Designing a binder for cyanobacterial 5-formyltetrahydrofolate cyclo-ligase

Target, 5-formyltetrahydrofolate cyclo-ligase: MRRQLKAARREALETEPGAILASAIRHLPPLLARLGRSGALGLYWPLRGEPDLLALPEQLTERCGLSGVALPAVTASGELGYRAWRAGGPLVPDACGIPAPPGTEPALAPDALALLLVPGLAVDEGGYRLGYGGGYYDRLRARAAWRGVPALVVLPSCCRRRRLPRESWDVPFHGWLSEDGLEWLQAVELDC
Starting binder: HMKLADEVRLEFPKMTPKEAAAWLNKIDGATKTGKVDREEGEEAYAVLASRMDENDIDPYEFVG

The two are predicted to dock like this:
């Protein structure tokens, strides 16, 4: 399943390389306004075959009243946290080799995040994400304090599924964002 | 003076799957941020990704 989904995602992104970014620019501002949460946009550093959203901070931060952006960083102990990042600021490889804000940046509390954008290989109609198997986002979001932070899976529409395998402890995402637009599955804090 | 791709060929057999996946991400990040020459970085990435695939190592399994 993962191998086929990676190939499908890569092909979709190569065919329409800016489509998900354009969709994010169009659809995230109304959602952020309805959520009414202050804080940073939780972005991600795009690996190959992931949607590249690094242009979002310039497009959205002032427009949406965000305090800035944050990137995830995995520590040597295998824990994922978010650290503030100014676009163009310094980056060092985290424990997974992924560019992240330096360890001198304080880890943000969950109430400092307005919305998380998380890459995935698939998402089902219940908001359950198929990730890469490292479990870093799943472990973070299993923590009660993080579970309430709005989170969307970012992927091409061809990677949506009706139903994915899951365990009783898996935490669903609040929805997804694709080139087709944004789907919000829960009415949590939309009209604050 | 060794090319990064040649370093990958030399060092890959000594790595765990987790180490190889982290190195793949480091090469990609360094290439994208200009810390490594683009052609050299692209070649090294391709070699490492190919060796990982030949050994059934999924580079994404070690990220979230």

Every structure and every binding outcome below was computed by a structure prediction model that scores interfaces; none was measured.

1. The first candidate makes one change to the starting design, G64R, at the binder's last residue. G64 sits in the C-terminal loop and touches the target only through its own backbone, with a hydrogen bond to R129. With the change, the candidate is more likely to bind, by the model, and it becomes the current lead. R64 lies against the target's Y44 and Y137, hydrogen-bonds to the backbone of W45 and forms a salt bridge with E50. The neighboring V63 gives up a backbone hydrogen bond with G134. The likely reason for the gain is that glycine has no side chain to offer, while a long, positively charged one can pair with acidic E50.

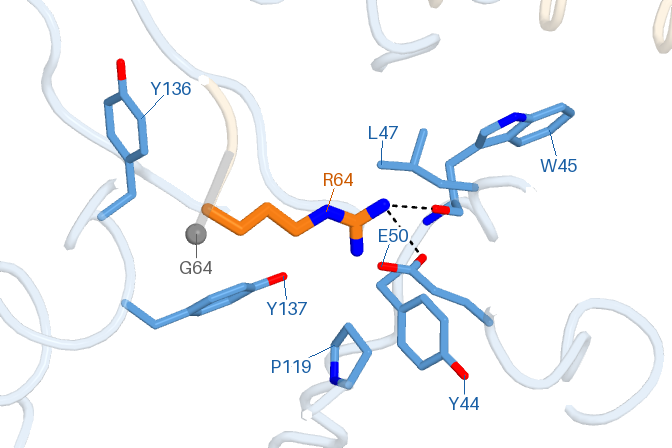
Close-up of G64R, with the old residue in gray, the new side chain in orange and the target's Y44, W45, L47, E50, P119, Y136 and Y137 in blue. The close-ups each come from a single predicted structure, whose polar contacts are dashed; the text goes by what most predictions agree on, which may be fewer bonds.

2. The next candidate keeps R64 and adds three changes: N25F and K26R on helix 2, and E61A in the C-terminal loop. N25 hydrogen-bonds to the backbone of C96 and rests on G97 and I98. K26 lies against P93 and G97 and shares a backbone hydrogen bond with G97, while E61 only grazes the target around G134. Predicted binding is far stronger, and all three changes are carried forward with R64. F25 now covers L47, G97 and I98; R26 keeps P93 and the backbone bond; A61 forms a backbone hydrogen bond with G134. R64 also gains contact with L47 and Y132 and a backbone bond with Y136. An aromatic ring probably suits the greasy L47 and I98 better than a polar asparagine, but the three changes arrive together and their shares cannot be separated.

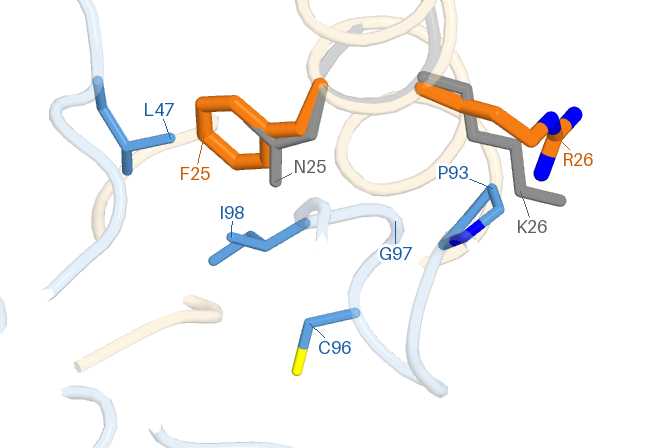
Close-up of N25F and K26R with the target's L47, P93, C96, G97 and I98.

3. This candidate changes the current lead at three places: A22V on helix 2, K35R in the loop after it, and Y60W in the C-terminal loop. A22 touches C96, K35 hydrogen-bonds to the backbone of L91, and Y60 covers L47 and Y132 while hydrogen-bonding to the backbone of R48. The candidate scores below the lead, which stays as it is. V22 and R35 keep the old contacts. W60 spreads over K6, L47, R48, E50 and Y132 but loses its hydrogen bond, and V63 moves off C96 and I98 onto L47. Tryptophan lacks tyrosine's hydroxyl, which may be part of the cost, though no single change can be blamed here.

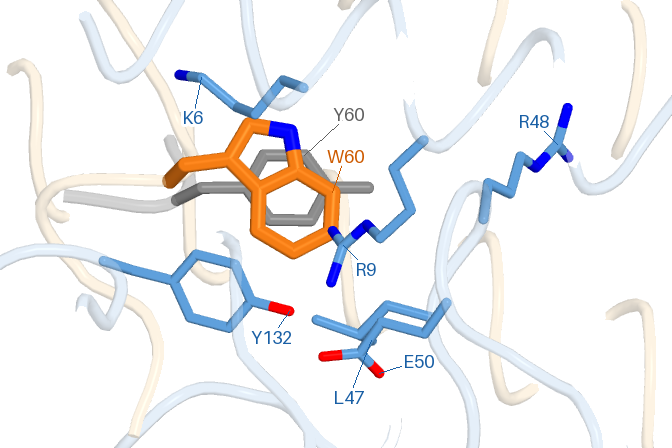
Close-up of Y60W with the target's K6, R9, L47, R48, E50 and Y132.

4. Here the only change is F62I, in the C-terminal loop. F62 has just marginal contact with the target, near C96, G134 and Y136. Predicted affinity decreases. I62 is no better placed, with a faint touch on Y136, and the visible differences lie elsewhere: R64 loses Y44 and its backbone bond with Y136, while K32 gains contact with W45 and a hydrogen bond to the backbone of P46. Residue 62's own contacts do not explain the drop. Replacing a flat aromatic ring with a branched side chain may disturb the loop that carries R64, but that is only an inference.

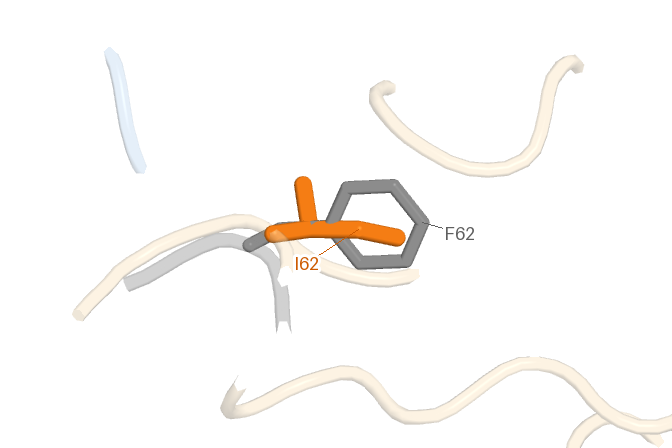
Close-up of F62I, where no target residue is close enough to be drawn.

5. E11L replaces an acidic residue on helix 1 with a greasy one. E11 has no steady contact with the target. The candidate scores level with the current lead, which is kept. L11 has no steady contact either, so the likeliest reading is that this position lies outside the interface and its charge matters little to predicted binding.

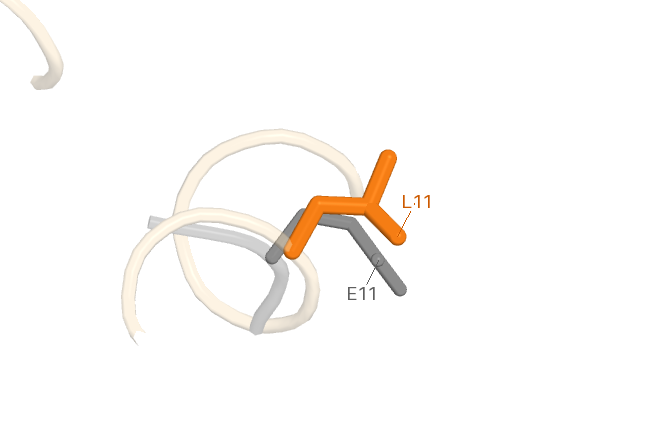
Close-up of E11L, where no target residue is close enough to be drawn.

6. R64M returns to the last residue. In the current lead, R64 touches Y44, L47, P119, Y132 and Y137, hydrogen-bonds to the backbone of W45, pairs with E50 and shares backbone bonds with Y136 and Y137. By the model, the methionine version is less likely to bind. M64 settles against a different greasy set, P72, V74 and L80, along with Y136 and Y137, and its backbone hydrogen-bonds to R129. Methionine is long enough to make many contacts but carries no charge, so the loss of the salt bridge with E50 is a reasonable explanation.

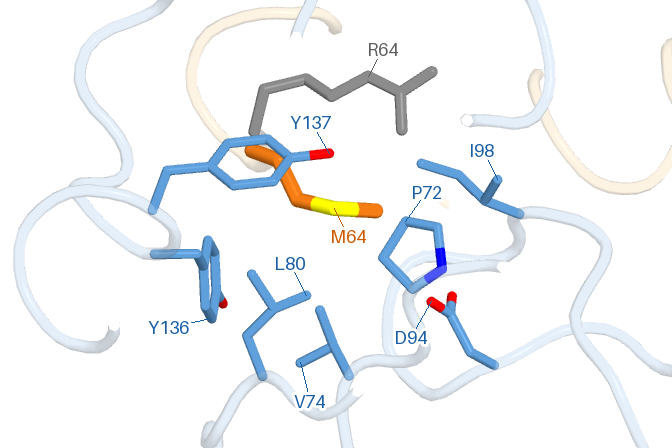
Close-up of R64M with the target's P72, V74, L80, D94, I98, Y136 and Y137.

7. Three changes come together in this candidate: F25Y on helix 2, and D58G and R64A in the C-terminal loop. F25 covers L47, G97 and I98, D58 forms a salt bridge with K6, and R64 holds the broad set of contacts described above. Predicted binding is far weaker. The model no longer places the binder on the target with any certainty, so there are no new contacts worth reading. Glycine and alanine cannot replace the two lost charges, which may contribute, but the trial does not show which change does the damage.

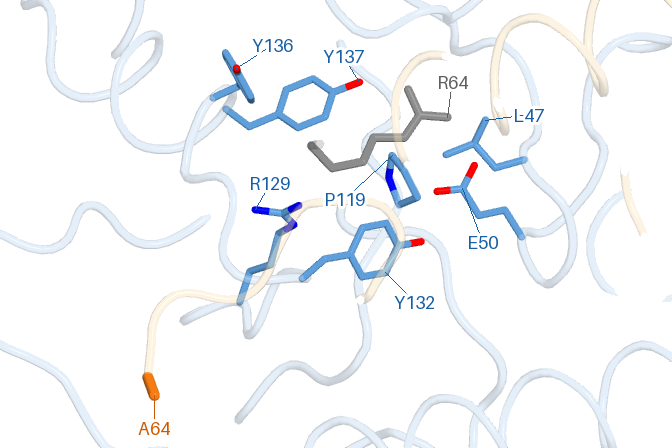
Close-up of R64A, laid onto the earlier design's pose, with the target's L47, E50, P119, R129, Y132, Y136 and Y137.

8. A49E puts a negative charge on helix 3, at a residue with no steady contact with the target. Predicted affinity is essentially unchanged, and the lead stands. E49 makes no steady contact either. As at position 11, the side chain appears to be too far from the target for its charge to count.

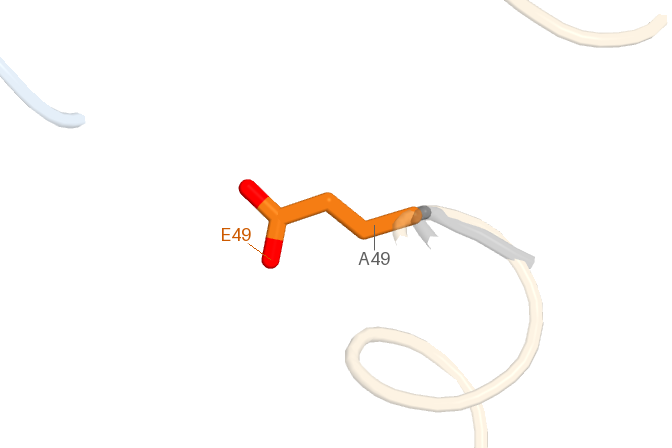
Close-up of A49E, where no target residue is close enough to be drawn.

9. This candidate combines Y45F on helix 3 with D58M and A61G in the C-terminal loop. Y45 lies against R48, D58 pairs with K6, and A61 shares a backbone hydrogen bond with G134. The candidate scores far below the current lead. Once again the model finds no dependable placement, so the new residues' contacts cannot be described. Methionine has no charge to offer K6, which may be one factor; the effects of the other two changes remain unresolved.

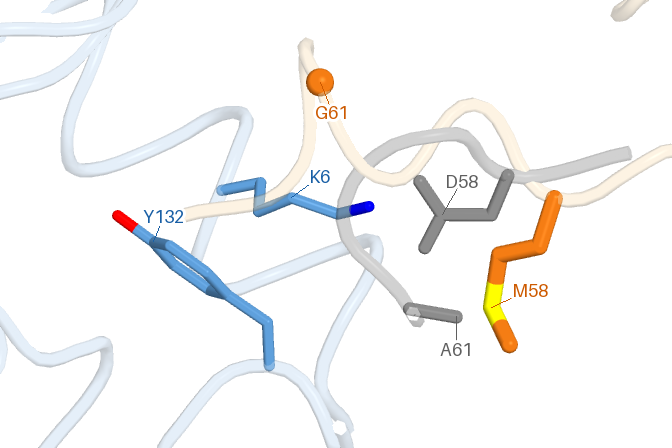
Close-up of D58M and A61G, laid onto the earlier design's pose, with the target's K6 and Y132.

10. R64N tests a short, polar, uncharged residue in place of the arginine that reaches E50, the backbone of W45 and the surrounding tyrosines. Predicted binding is weaker. N64 keeps contact with Y136 and Y137, and its backbone bonds to R129 and Y132. V63 also regains its backbone bond with G134, and K32 touches W45. These gains evidently do not make up for what is lost. Asparagine is polar like arginine but shorter and neutral, so size and charge probably both matter here.

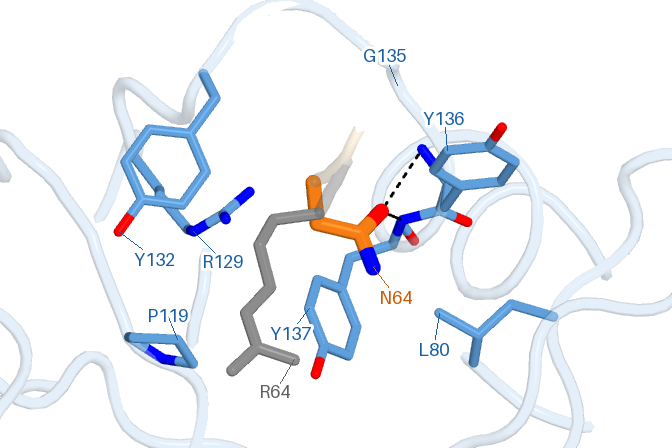
Close-up of R64N with the target's L80, P119, R129, Y132, G135, Y136 and Y137.

11. R64G restores the starting residue at position 64 while keeping the lead's other three changes. It removes the whole arginine side chain, with its salt bridge to E50 and its contacts with Y44, L47, P119, Y132 and Y137. The candidate is less likely to bind, by the model. G64 keeps only a hydrogen bond from its backbone to R129, and V63 regains its backbone bond with G134. Without a side chain, glycine leaves E50 unpaired from this position, which is the simplest explanation.

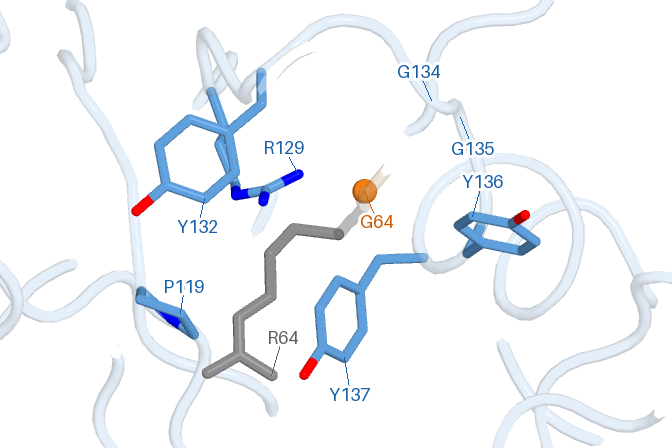
Close-up of R64G with the target's P119, R129, Y132, G134, G135, Y136 and Y137.

12. K35R, one of the three changes in candidate 3, now stands alone. K35 sits in the loop after helix 2 and hydrogen-bonds to the backbone of L91. Predicted affinity holds steady, neither better nor worse. R35 makes the same hydrogen bond, and K32 picks up contact with W45. Lysine and arginine are both long and positively charged, so either probably serves here.

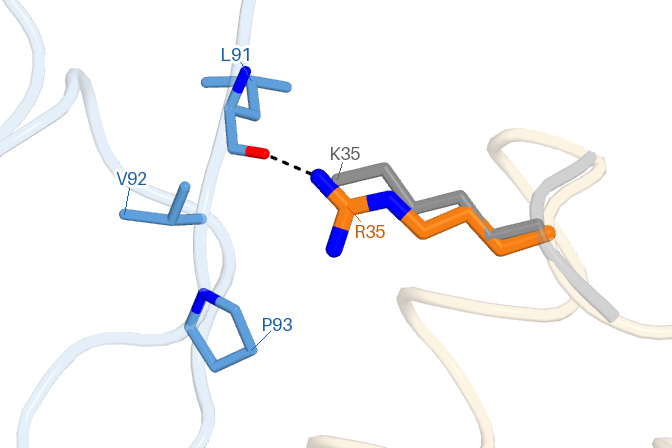
Close-up of K35R with the target's L91, V92 and P93.

13. The changes here are F25W and G29A on helix 2, and Y60H in the C-terminal loop. F25 covers L47, G97 and I98; G29 has slight contact with P99; Y60 touches L47 and Y132 and hydrogen-bonds to the backbone of R48. Predicted binding is much weaker, and the binder shifts on the target. W25 keeps L47 and I98, A29 meets W45 and P99, and H60 hydrogen-bonds to K6 and touches Y132. K32 finds a salt bridge with the target's D52, but R26 loses its backbone bond with G97 and K35 its bond to L91. The larger tryptophan may not fit where phenylalanine does, though the trial cannot isolate it.

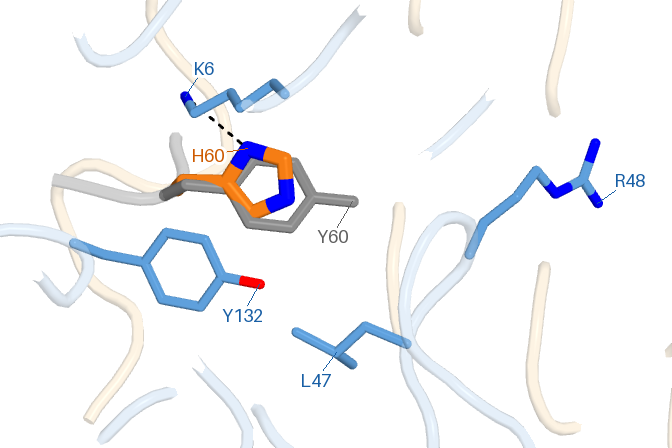
Close-up of Y60H with the target's K6, L47, R48 and Y132.

14. W23F swaps one aromatic residue for a smaller one on helix 2, at a position with no steady contact with the target. The candidate scores neither above nor below the current lead in any meaningful way. F23 also stays clear of the target. With no contact before or after, a neutral result is what one would expect.

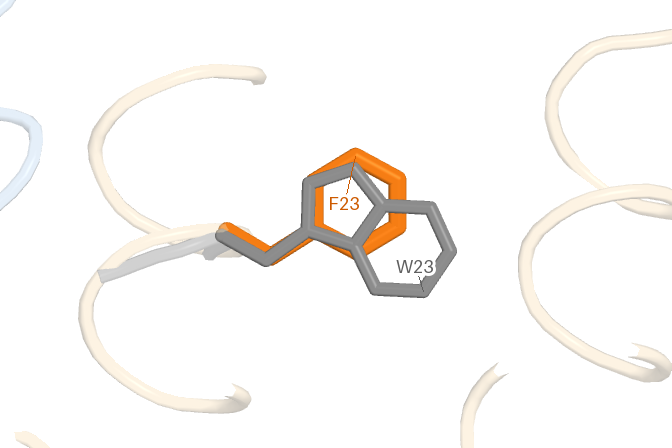
Close-up of W23F, where no target residue is close enough to be drawn.

15. R26E on helix 2, D56G and R64G in the C-terminal loop come together in this candidate. R26 touches P93 and shares a backbone bond with G97, D56 has no steady contact, and R64 holds its salt bridge with E50 and its wide set of neighbors. Predicted affinity decreases. E26 keeps both of R26's contacts, G56 still makes none, and G64 retains only its backbone bond to R129. Since R64G alone also weakens predicted binding, losing the arginine could account for the result; the effects of the other two changes stay unknown.

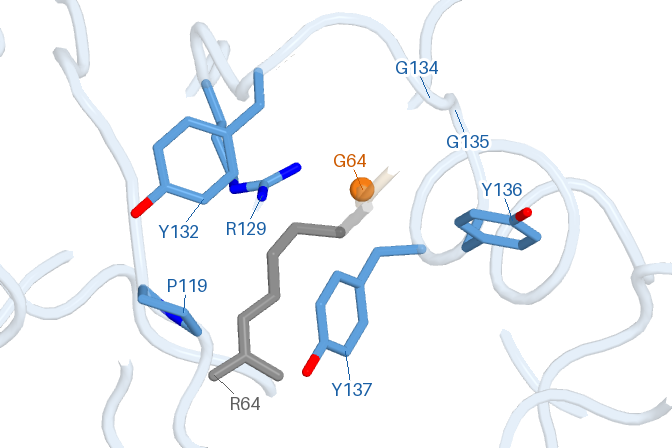
Close-up of R64G with the target's P119, R129, Y132, G134, G135, Y136 and Y137.

16. This candidate carries K35Q, Y60K and V63I. K35 hydrogen-bonds to the backbone of L91, Y60 touches L47 and Y132 and bonds to the backbone of R48, and V63 rests on C96 and I98. By the model, it is far less likely to bind. Q35 loses its contact altogether. K60 keeps the old contacts and adds K6, but sits close to R9. I63 actually gains contacts, with L47 and Y132, while R64 loses Y44, L47 and P119. Placing a positive charge beside the target's own positive R9 is probably unfavorable, though the three changes cannot be told apart.

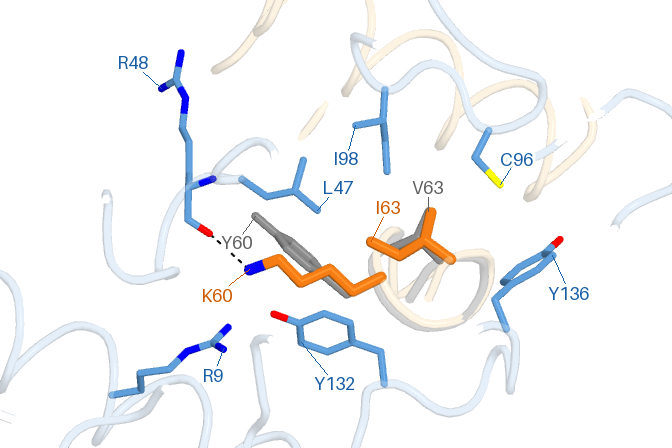
Close-up of V63I and Y60K with the target's R9, L47, R48, C96, I98, Y132 and Y136.

17. A22R and F25L on helix 2 join F62L in the C-terminal loop. A22 touches C96, F25 covers L47, G97 and I98, and F62 has only marginal contact. The candidate scores far below the current lead. Yet R22 adds a hydrogen bond to the backbone of A95, and L25 touches the same three residues as before. The losses are at R64, which gives up Y44 and its backbone bonds with Y136 and Y137. Leucine is greasy but not aromatic, which may matter at 25 or 62; the contacts alone do not settle it.

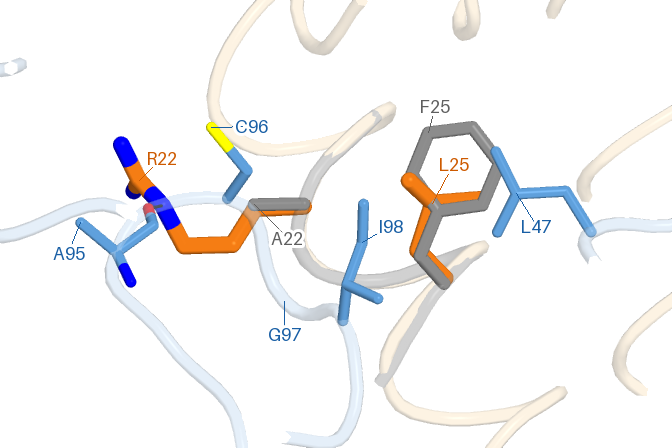
Close-up of F25L and A22R with the target's L47, A95, C96, G97 and I98.

18. E42G removes an acidic side chain from helix 3, where E42 forms a salt bridge with the target's R48. Predicted binding is about as strong as before, so the lead is retained. G42 has no steady contact. The likely reason is that D28 on helix 2 also pairs with R48, leaving the second acid with little to add.

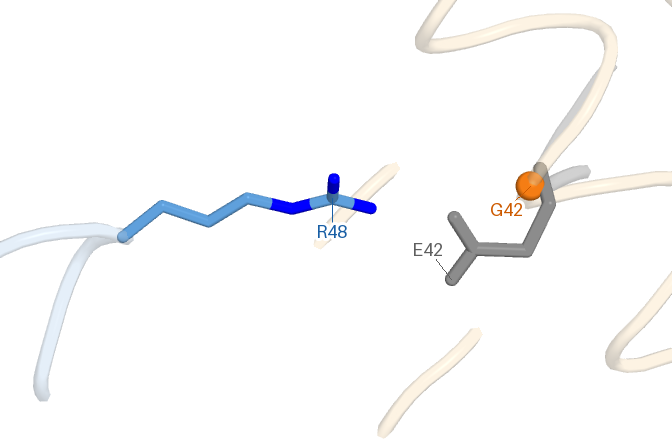
Close-up of E42G with the target's R48.

The best design overall is the candidate from paragraph 2, which carries N25F, K26R, E61A and G64R. Its predicted binding is far stronger than that of the starting design.

Final binder: HMKLADEVRLEFPKMTPKEAAAWLFRIDGATKTGKVDREEGEEAYAVLASRMDENDIDPYAFVR

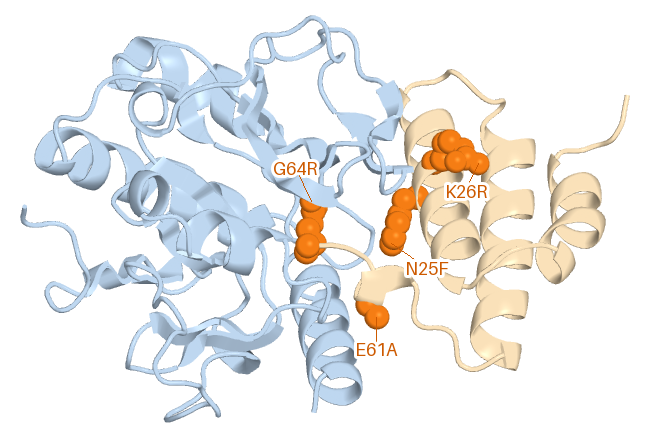
The whole final complex, with the target in pale blue, the binder in pale orange and the side chains that differ from the start shown as orange spheres.

What this target wants from a binder, as far as the predictions go, is a charged anchor at one end and a greasy face at the other. The clearest lesson is at position 64, where they favor arginine: it can pair with E50 while lying among Y44, L47 and the tyrosines near Y137. Glycine, methionine and asparagine each fall short there on their own, so avoid side chains that are short or uncharged.

At position 25, facing L47, G97 and I98, phenylalanine is the favored choice. Tyrosine, tryptophan and leucine appear only in candidates that fare much worse, always alongside other changes, so the case against them is suggestive. The same caution applies to Y60, whose replacements by tryptophan, histidine and lysine all come in weaker combinations, and to D58, whose acid pairs with K6. Keeping both is the safer course. F62 deserves keeping too, since isoleucine alone weakens predicted binding even though the ring hardly meets the target.

Position 35 accepts lysine or arginine, both able to bond to the backbone of L91. An acid at 42 seems dispensable while D28 faces R48. Positions 11, 23 and 49 tolerate the single changes tried, leaving room to adjust other properties there.